The target is a HicB family protein from Brevundimonas sp., with the sequence: MSTVVYVAIVEGSETEGYSAFFPDLPGCVTASDSMVELIADARDALALHLEGMIEDGDILPPPSVLEAIPHDPEVTEIGRLLVDAEIEDAPVRVNISIGAGLLKRVDTAAQVRGMTRSGLLAEAARQFMGRAVDGPGLREAPPAGFSED

The starting design is a 67-residue minibinder: SDEELELLREMVEENPNIRYGGEHILRKLEREDDRDRRDRKLRRVLKRLEQQFPDFFRRIRRRRRRR

Backbone model:
Amino acid sequence: MSTVVYVAIVEGSETEGYSAFFPDLPGCVTASDSMVELIADARDALALHLEGMIEDGDILPPPSVLEAIPHDPEVTEIGRLLVDAEIEDAPVRVNISIGAGLLKRVDTAAQVRGMTRSGLLAEAARQFMGRAVDGPGLREAPPAGFSED
Amino acid sequence: SDEELELLREMVEENPNIRYGGEHILRKLEREDDRDRRDRKLRRVLKRLEQQFPDFFRRIRRRRRRR
């Protein structure tokens, strides 16, 4: 388990309501009627966003340092929040060799399920490892036909 | 407006980057009883999403206008 911290840009006011978004995580955005609520909602939104990325096997973007995030003139920021989240299973990059035909079927299945390639592979691995030891398992040799006449 | 809320729902369904954290705000807005408070928050959210995904946003709006 580890703690990560991402910066949220805050807009709005007490009379108009507040919003927050995370420049390092496009799509992670929330809005609230008060700052107290916004802080809680930003933590919830960040946690869900990172959890979803981890479940899909996506590499988490490295958090930007606070001072490196540029001011955007289209954004009327009133402040910045440093928001923490706990992550248990951050993805690591690995290299694997896999048959091209199998990979295409993996990609097709992932698209049908609304998942990434990495997410489908991770889910398939979890499901397979949950089966009884004597059940259908890995075959001893690769499937026939890959190198063949 | 209800049209803007439906737009957000479609964005959450179709873009994984929006879906991850965006389901949180979508569910919150769907439960909001005060229409004016809902719409203020909704417009703030949509404004940032449009800035972050301008081509995606344009595509969805064009599709909704096709009649």

The site has two parts. A target helix offers A45, L48, H49 and M53 amid the acidic E37, D41, D44 and D56, with D58 just beyond. Beside it lie strands bearing S19, F21 and V29 to S32, and loops holding P26, G27 and D33. The binder's second helix mostly meets the target helix, and its third crosses the strands. All structures and outcomes here are computed, not measured. Each trial changes the best design so far, called the parent.

The first trial is K28V+R40K+V45Y+F53H. Binder K28 pairs with target E37 and D41 and hydrogen-bonds to A31 and S32. R40 grazes target E16, V45 rests on V29, and F53 covers P26 and G27. In this variant, the predicted bond with the target is far weaker than in the parent. K40 and Y45 pack on their predecessors' partners, but V28 and H53 hardly make contact. Losing the lysine's charge pairs and the phenylalanine's packing plausibly explains the drop.

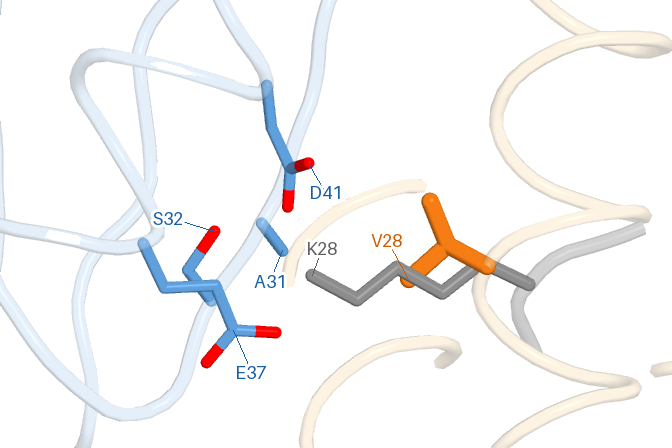
K28V is shown near target A31, S32, E37 and D41, with the old side chain gray, the new one orange and target residues blue. These views use one predicted model apiece and draw its polar contacts as dashes; the text follows the consensus of the predictions, so the two can differ.

Next is Y20K+G21S. Binder Y20 lies along target H49, G52 and M53 and hydrogen-bonds to D56 and D58, while the backbone of G21 bonds to H49. Should these changes be adopted, the target is expected to be held more tightly. K20 keeps the packing and forms salt bridges with both aspartates, and S21 settles against target A45. Lysine seems well suited, with a greasy stem and a positive tip, though either change could contribute. This variant becomes the parent.

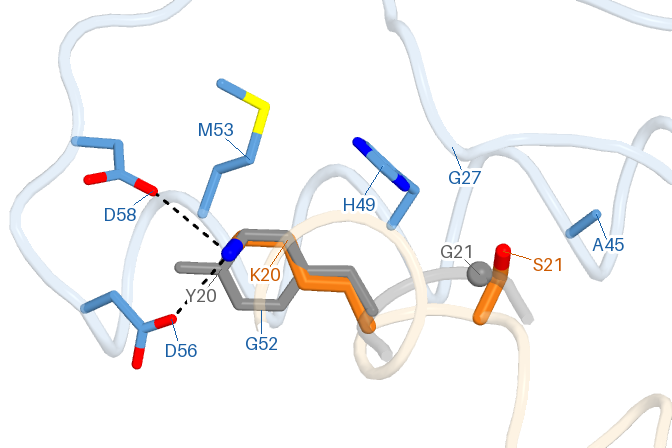
Y20K+G21S is shown with target A45, H49, G52, M53, D56 and D58.

In I18Y+R37L+R48H+F53Y, binder I18 starts out brushing target G27, R37 pairs with D33, R48 pairs with E11 and lies over F21 and V29, and F53 covers P26 and G27. Swap these in and the design ends up a much weaker predicted binder. Both tyrosines pack, and H48 hydrogen-bonds to target E11 and S19. However, both arginine salt bridges vanish, and binder K20 loses target H49, M53 and D56, suggesting a shifted fit.

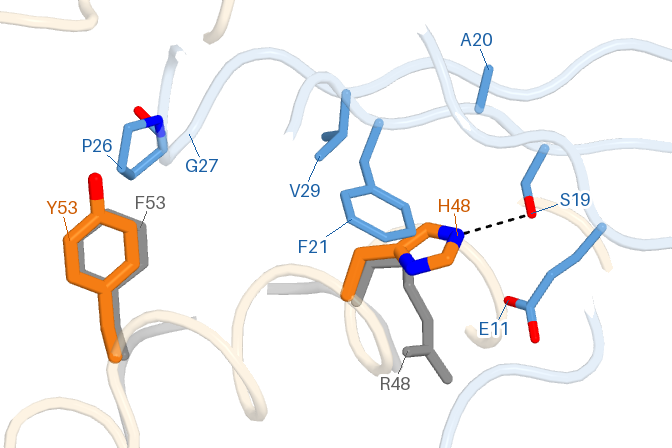
R48H+F53Y is shown with target E11, S19, F21, P26, G27 and V29.

R48Q+F53V revisits the binder's arginine over target E11, F21 and V29 and its ring over P26 and G27. The pair probably impairs binding severely. Q48 still reaches all three partners, with a hydrogen bond replacing the salt bridge, but V53 finds no lasting contact. Valine may simply be too short to cover that loop.

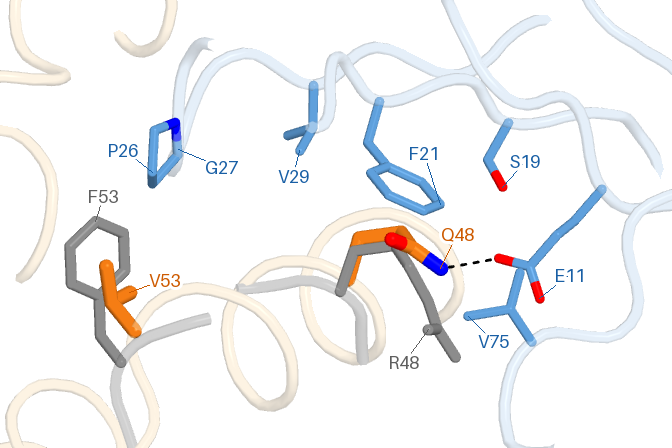
R48Q+F53V is shown with target E11, F21, P26, G27 and V29.

S21P+I25N+R37K+F53I alters binder residues that touch, respectively, target A45, T30, D33 and the P26 loop. In a word, the prediction is worse. P21 packs more widely and N25 hydrogen-bonds to target V29 and T30, yet K37 and I53 only skim their partners. Binder K20 again loses target D56, perhaps because proline distorts the neighbouring helix.

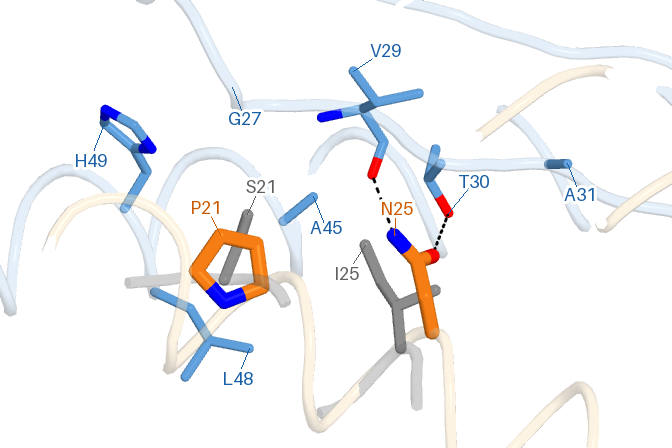
S21P+I25N is shown with target V29, T30, A45, L48 and H49.

Now take N17Q+R37H. Binder N17 sits at the fringe of target P26, G27 and H49, and R37 forms its salt bridge with D33. The computed call is no real difference, and the parent stays. Q17 remains peripheral, while H37 packs on target D33 and hydrogen-bonds to it, apparently an adequate substitute.

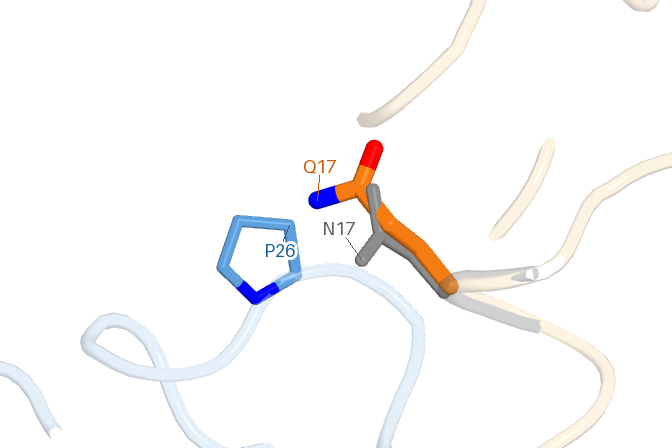
N17Q is shown near target P26.

K20Q+Q52E changes the binder lysine that bridges target D56 and D58, and a glutamine that rests on P26 and bonds to the backbone of G27. In this variant, the modelled bond is far weaker than in the parent. E52 preserves its predecessor's contacts, whereas Q20 trades the salt bridges for a hydrogen bond to target D56 and lets go of M53. The missing positive charge is the likelier cause.

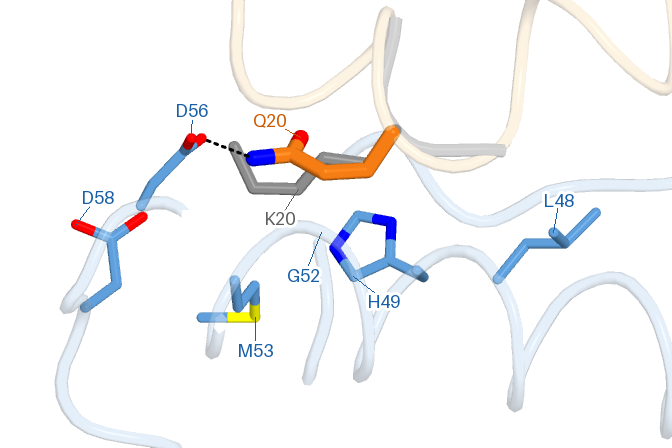
K20Q is shown with target H49, G52, M53, D56 and D58.

In H24I+R37L, binder H24 begins against target L48 and R37 against D33. Should the pair be adopted, the target is predicted to be held more weakly. I24 reaches only the same leucine, and L37 turns to target E16. The variant seems to give up a polar link to D33 without broadening the packing at position 24.

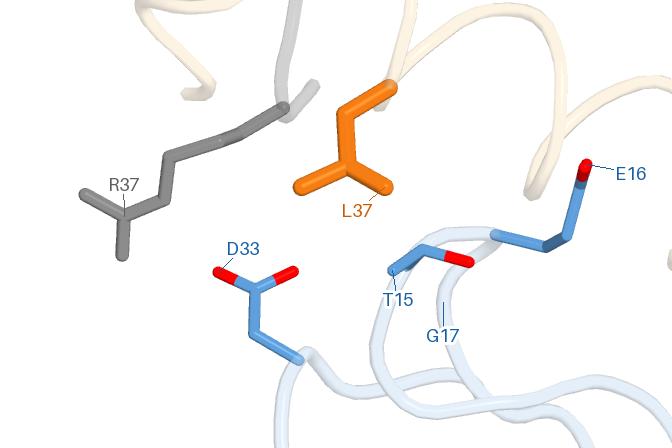
R37L is shown with target T15, E16, G17 and D33.

Next comes N17S+I18D+E32H+K41Y. Binder N17 and I18 skirt target G27, E32 sits near the like-charged D33, and K41 pairs with D33 while lying on A31 and S32. With these swapped in, the design is expected to bind far more weakly. Y41 hydrogen-bonds to target S32 and D33, S17 bonds to D56, and D18 and H32 stay marginal. Both K41's salt bridge and K20's link to target D56 disappear, which may outweigh the new bonds.

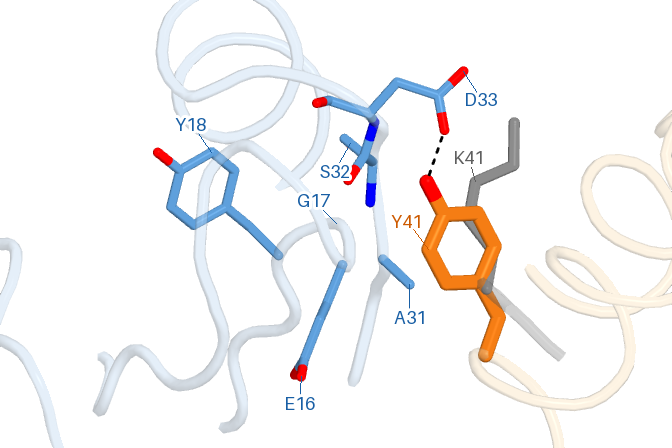
K41Y is shown with target G17, A31, S32 and D33.

The following trial is H24F+I25V+R44M+Q52E. Binder H24 touches target L48, I25 touches T30, R44 lies on G17 and S19 with a backbone hydrogen bond to G17, and Q52 meets P26 and G27. Together these changes probably improve binding. F24 spreads across target D41, D44, A45 and L48, and M44 lies along G17, Y18 and S19. V25 and E52 keep the old contacts. Broader nonpolar packing is the likely gain, even though binder R48 loses its salt bridge to target E11. All four changes pass into the new parent.

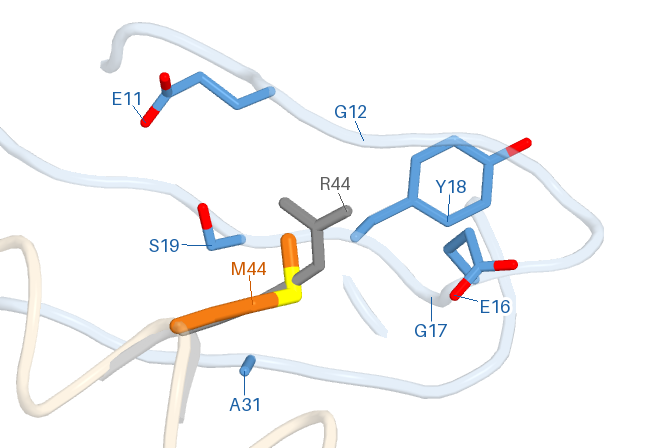
R44M is shown with target G17, Y18 and S19.

S21K+F24Y replaces the binder serine that touches target A45 and hydrogen-bonds to H49, along with the newly placed ring. Summed up briefly, the prediction is much worse. K21 takes over target H49, G52 and M53, apparently displacing K20. Y24 hydrogen-bonds to target D41 but leaves A45 and L48, so its hydroxyl may pull the ring off the nonpolar patch.

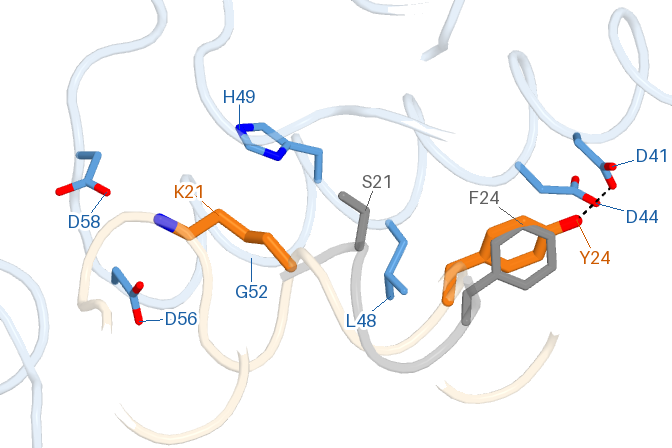
S21K+F24Y is shown with target D41, D44, L48, H49, G52 and D56.

In L49M+F53D, both original binder residues rest on target G27, and F53 also covers P26. The predicted call is worse. M49 makes only glancing contact and D53 makes nothing steady. A short, charged side chain seems a poor cover for this loop.

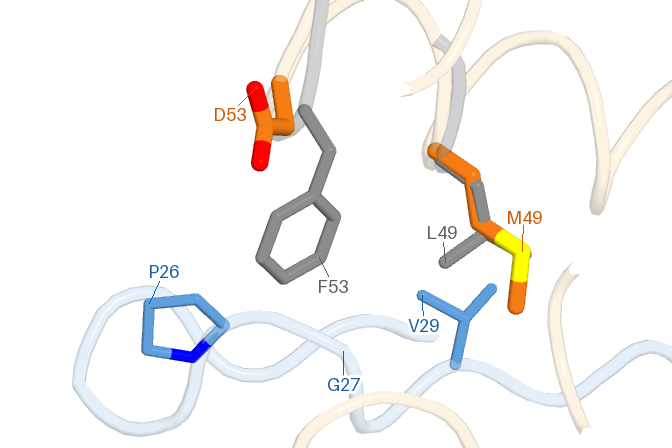
L49M+F53D is shown with target P26, G27 and V29.

F24N+K41S+E52L+F53Q changes the binder's ring on the target helix, its lysine at target D33, and both residues over P26. Here the computed bond is far weaker than the parent's. N24 retains only target L48, S41 retains only A31, L52 moves to F21, and Q53 scarcely reaches the loop. Thinner contact across the site probably accounts for it.

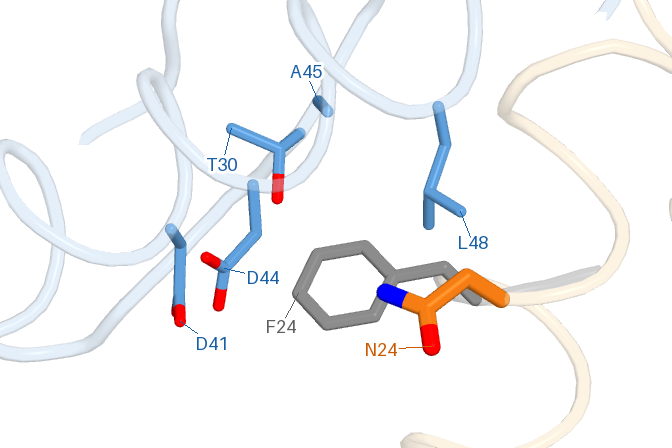
F24N is shown with target D41, D44, A45 and L48.

Next is K20E+F24Y+R40H+V45E. Binder K20 pairs with target D56 and D58, F24 covers the A45 and L48 patch, R40 touches E16, and V45 touches V29. Should this set be adopted, the modelled hold on the target becomes far weaker. No reliable arrangement emerges, so the new contacts are unknown. Repulsion between E20 and the target's aspartates is one plausible cause.

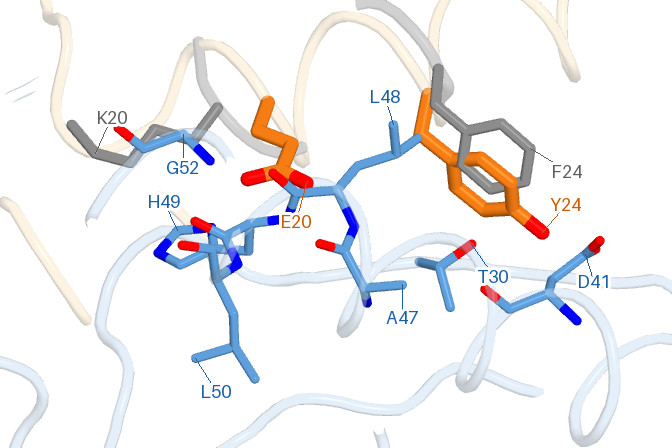
F24Y+K20E, laid onto the parent's pose, is shown with target D41, L48, H49 and G52.

In N17T+R48L, binder N17 is still at the fringe of target P26, G27 and H49, while R48 now just packs on F21 and V29. Swap these in and the design is predicted to bind much like the parent, which is kept. T17 stays peripheral and L48 covers the same target pair, suggesting that nonpolar bulk suffices at position 48 in this parent.

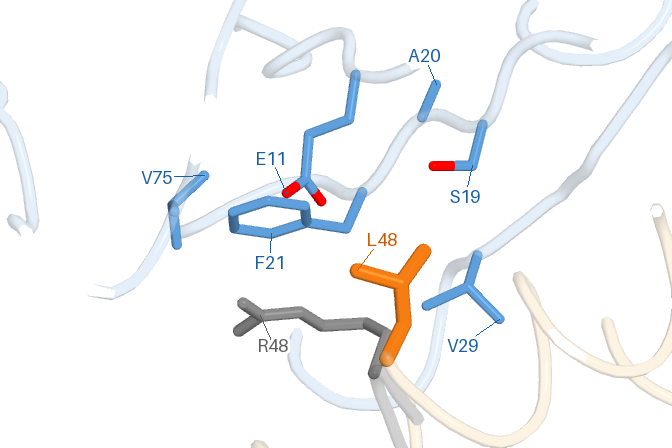
R48L is shown with target E11, F21 and V29.

S21H+F24W+K28M+R37F alters binder S21 at target A45 and H49, F24 on the helix patch, and the K28 and R37 salt bridges to target D41 and D33. This probably impairs binding greatly. H21 adds hydrogen bonds to the backbone of target G27 and V29, but W24 misses A45, and M28 and F37 hardly engage. The lost charge pairs likely matter, and the larger residues may fit poorly.

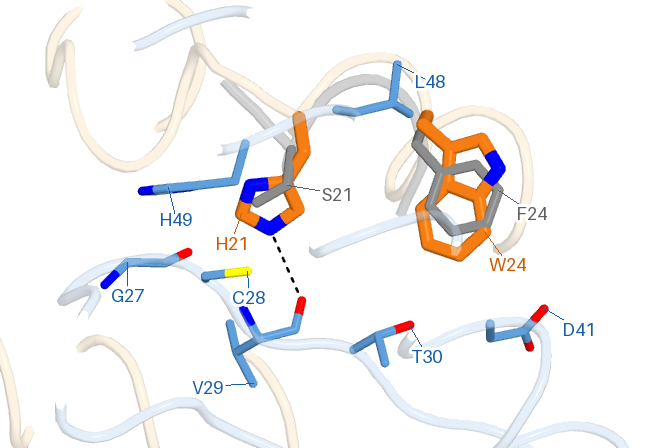
S21H+F24W is shown with target G27, C28, V29, D41, L48 and H49.

Now consider F24N+K28E+E32H+F53S. Binder F24 covers the target helix, K28 pairs with target D41, E32 lies near D33, and F53 covers P26 and G27. The short version of the prediction is much worse. N24 keeps only target L48, and the other three make no stable contact. Both aromatic contacts shrink or vanish, and E28 presumably repels target D41.

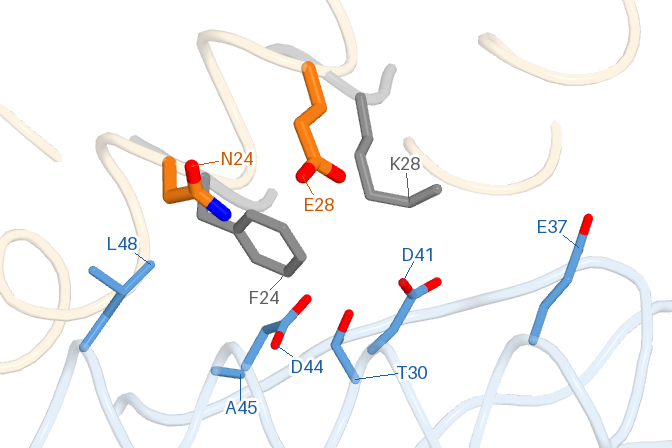
F24N+K28E is shown with target E37, D41, D44, A45 and L48.

In K20V+V45F+L49I+E52D, binder K20 starts at target D56 and D58, V45 at V29, L49 at G27, and E52 at P26 and G27. The computed call is far worse. The model cannot place this variant with confidence, so contacts offer no explanation, though valine could not supply the lysine's salt bridges.

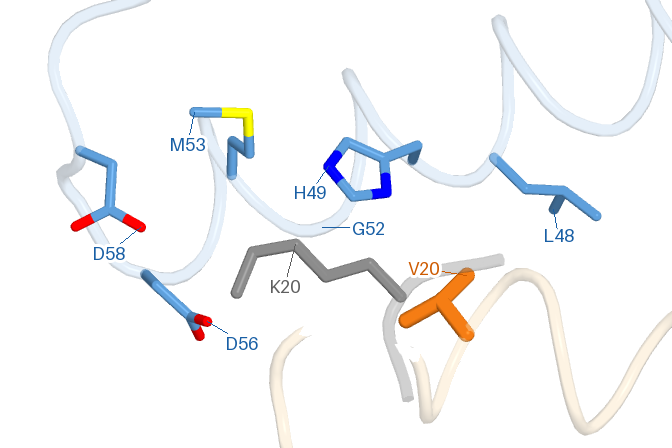
K20V is shown with target H49, G52, M53, D56 and D58.

The best design overall carries Y20K+G21S+H24F+I25V+R44M+Q52E. It has a confidently modelled interface and is predicted to bind better than the start: SDEELELLREMVEENPNIRKSGEFVLRKLEREDDRDRRDRKLRMVLKRLEQEFPDFFRRIRRRRRRR

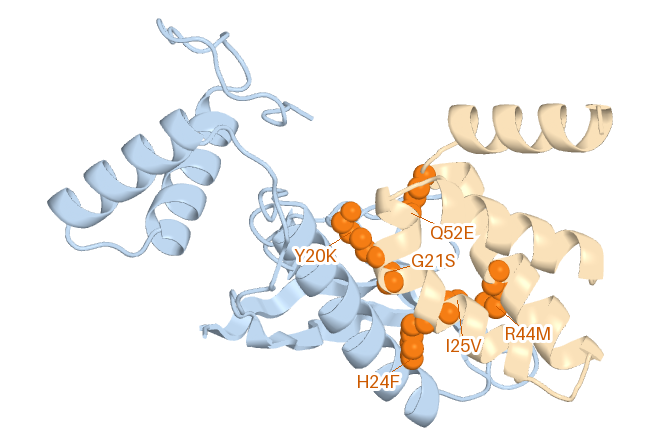
The final complex has the target in pale blue, the binder in pale orange and side chains that differ from the start as orange spheres.

The predictions favor positive residues facing this target's acids: binder K20 at target D56 and D58, K28 at D41, and K41 at D33. Position 37 appears to want a hydrogen-bonding partner for target D33, either arginine or histidine. Between these polar contacts they favor nonpolar packing, with binder F24 on target A45 and L48, M44 along G17 to S19, V45 on V29, and L49 and F53 over the P26 and G27 loop. A small serine suits binder position 21, while 17 and 48 show some tolerance.

The predictions argue against acidic or uncharged residues at binder positions 20 and 28, bulk at 21, and replacing either F24 or F53, even with another aromatic. Because every trial combines changes, each of these preferences is an inference from recurring patterns.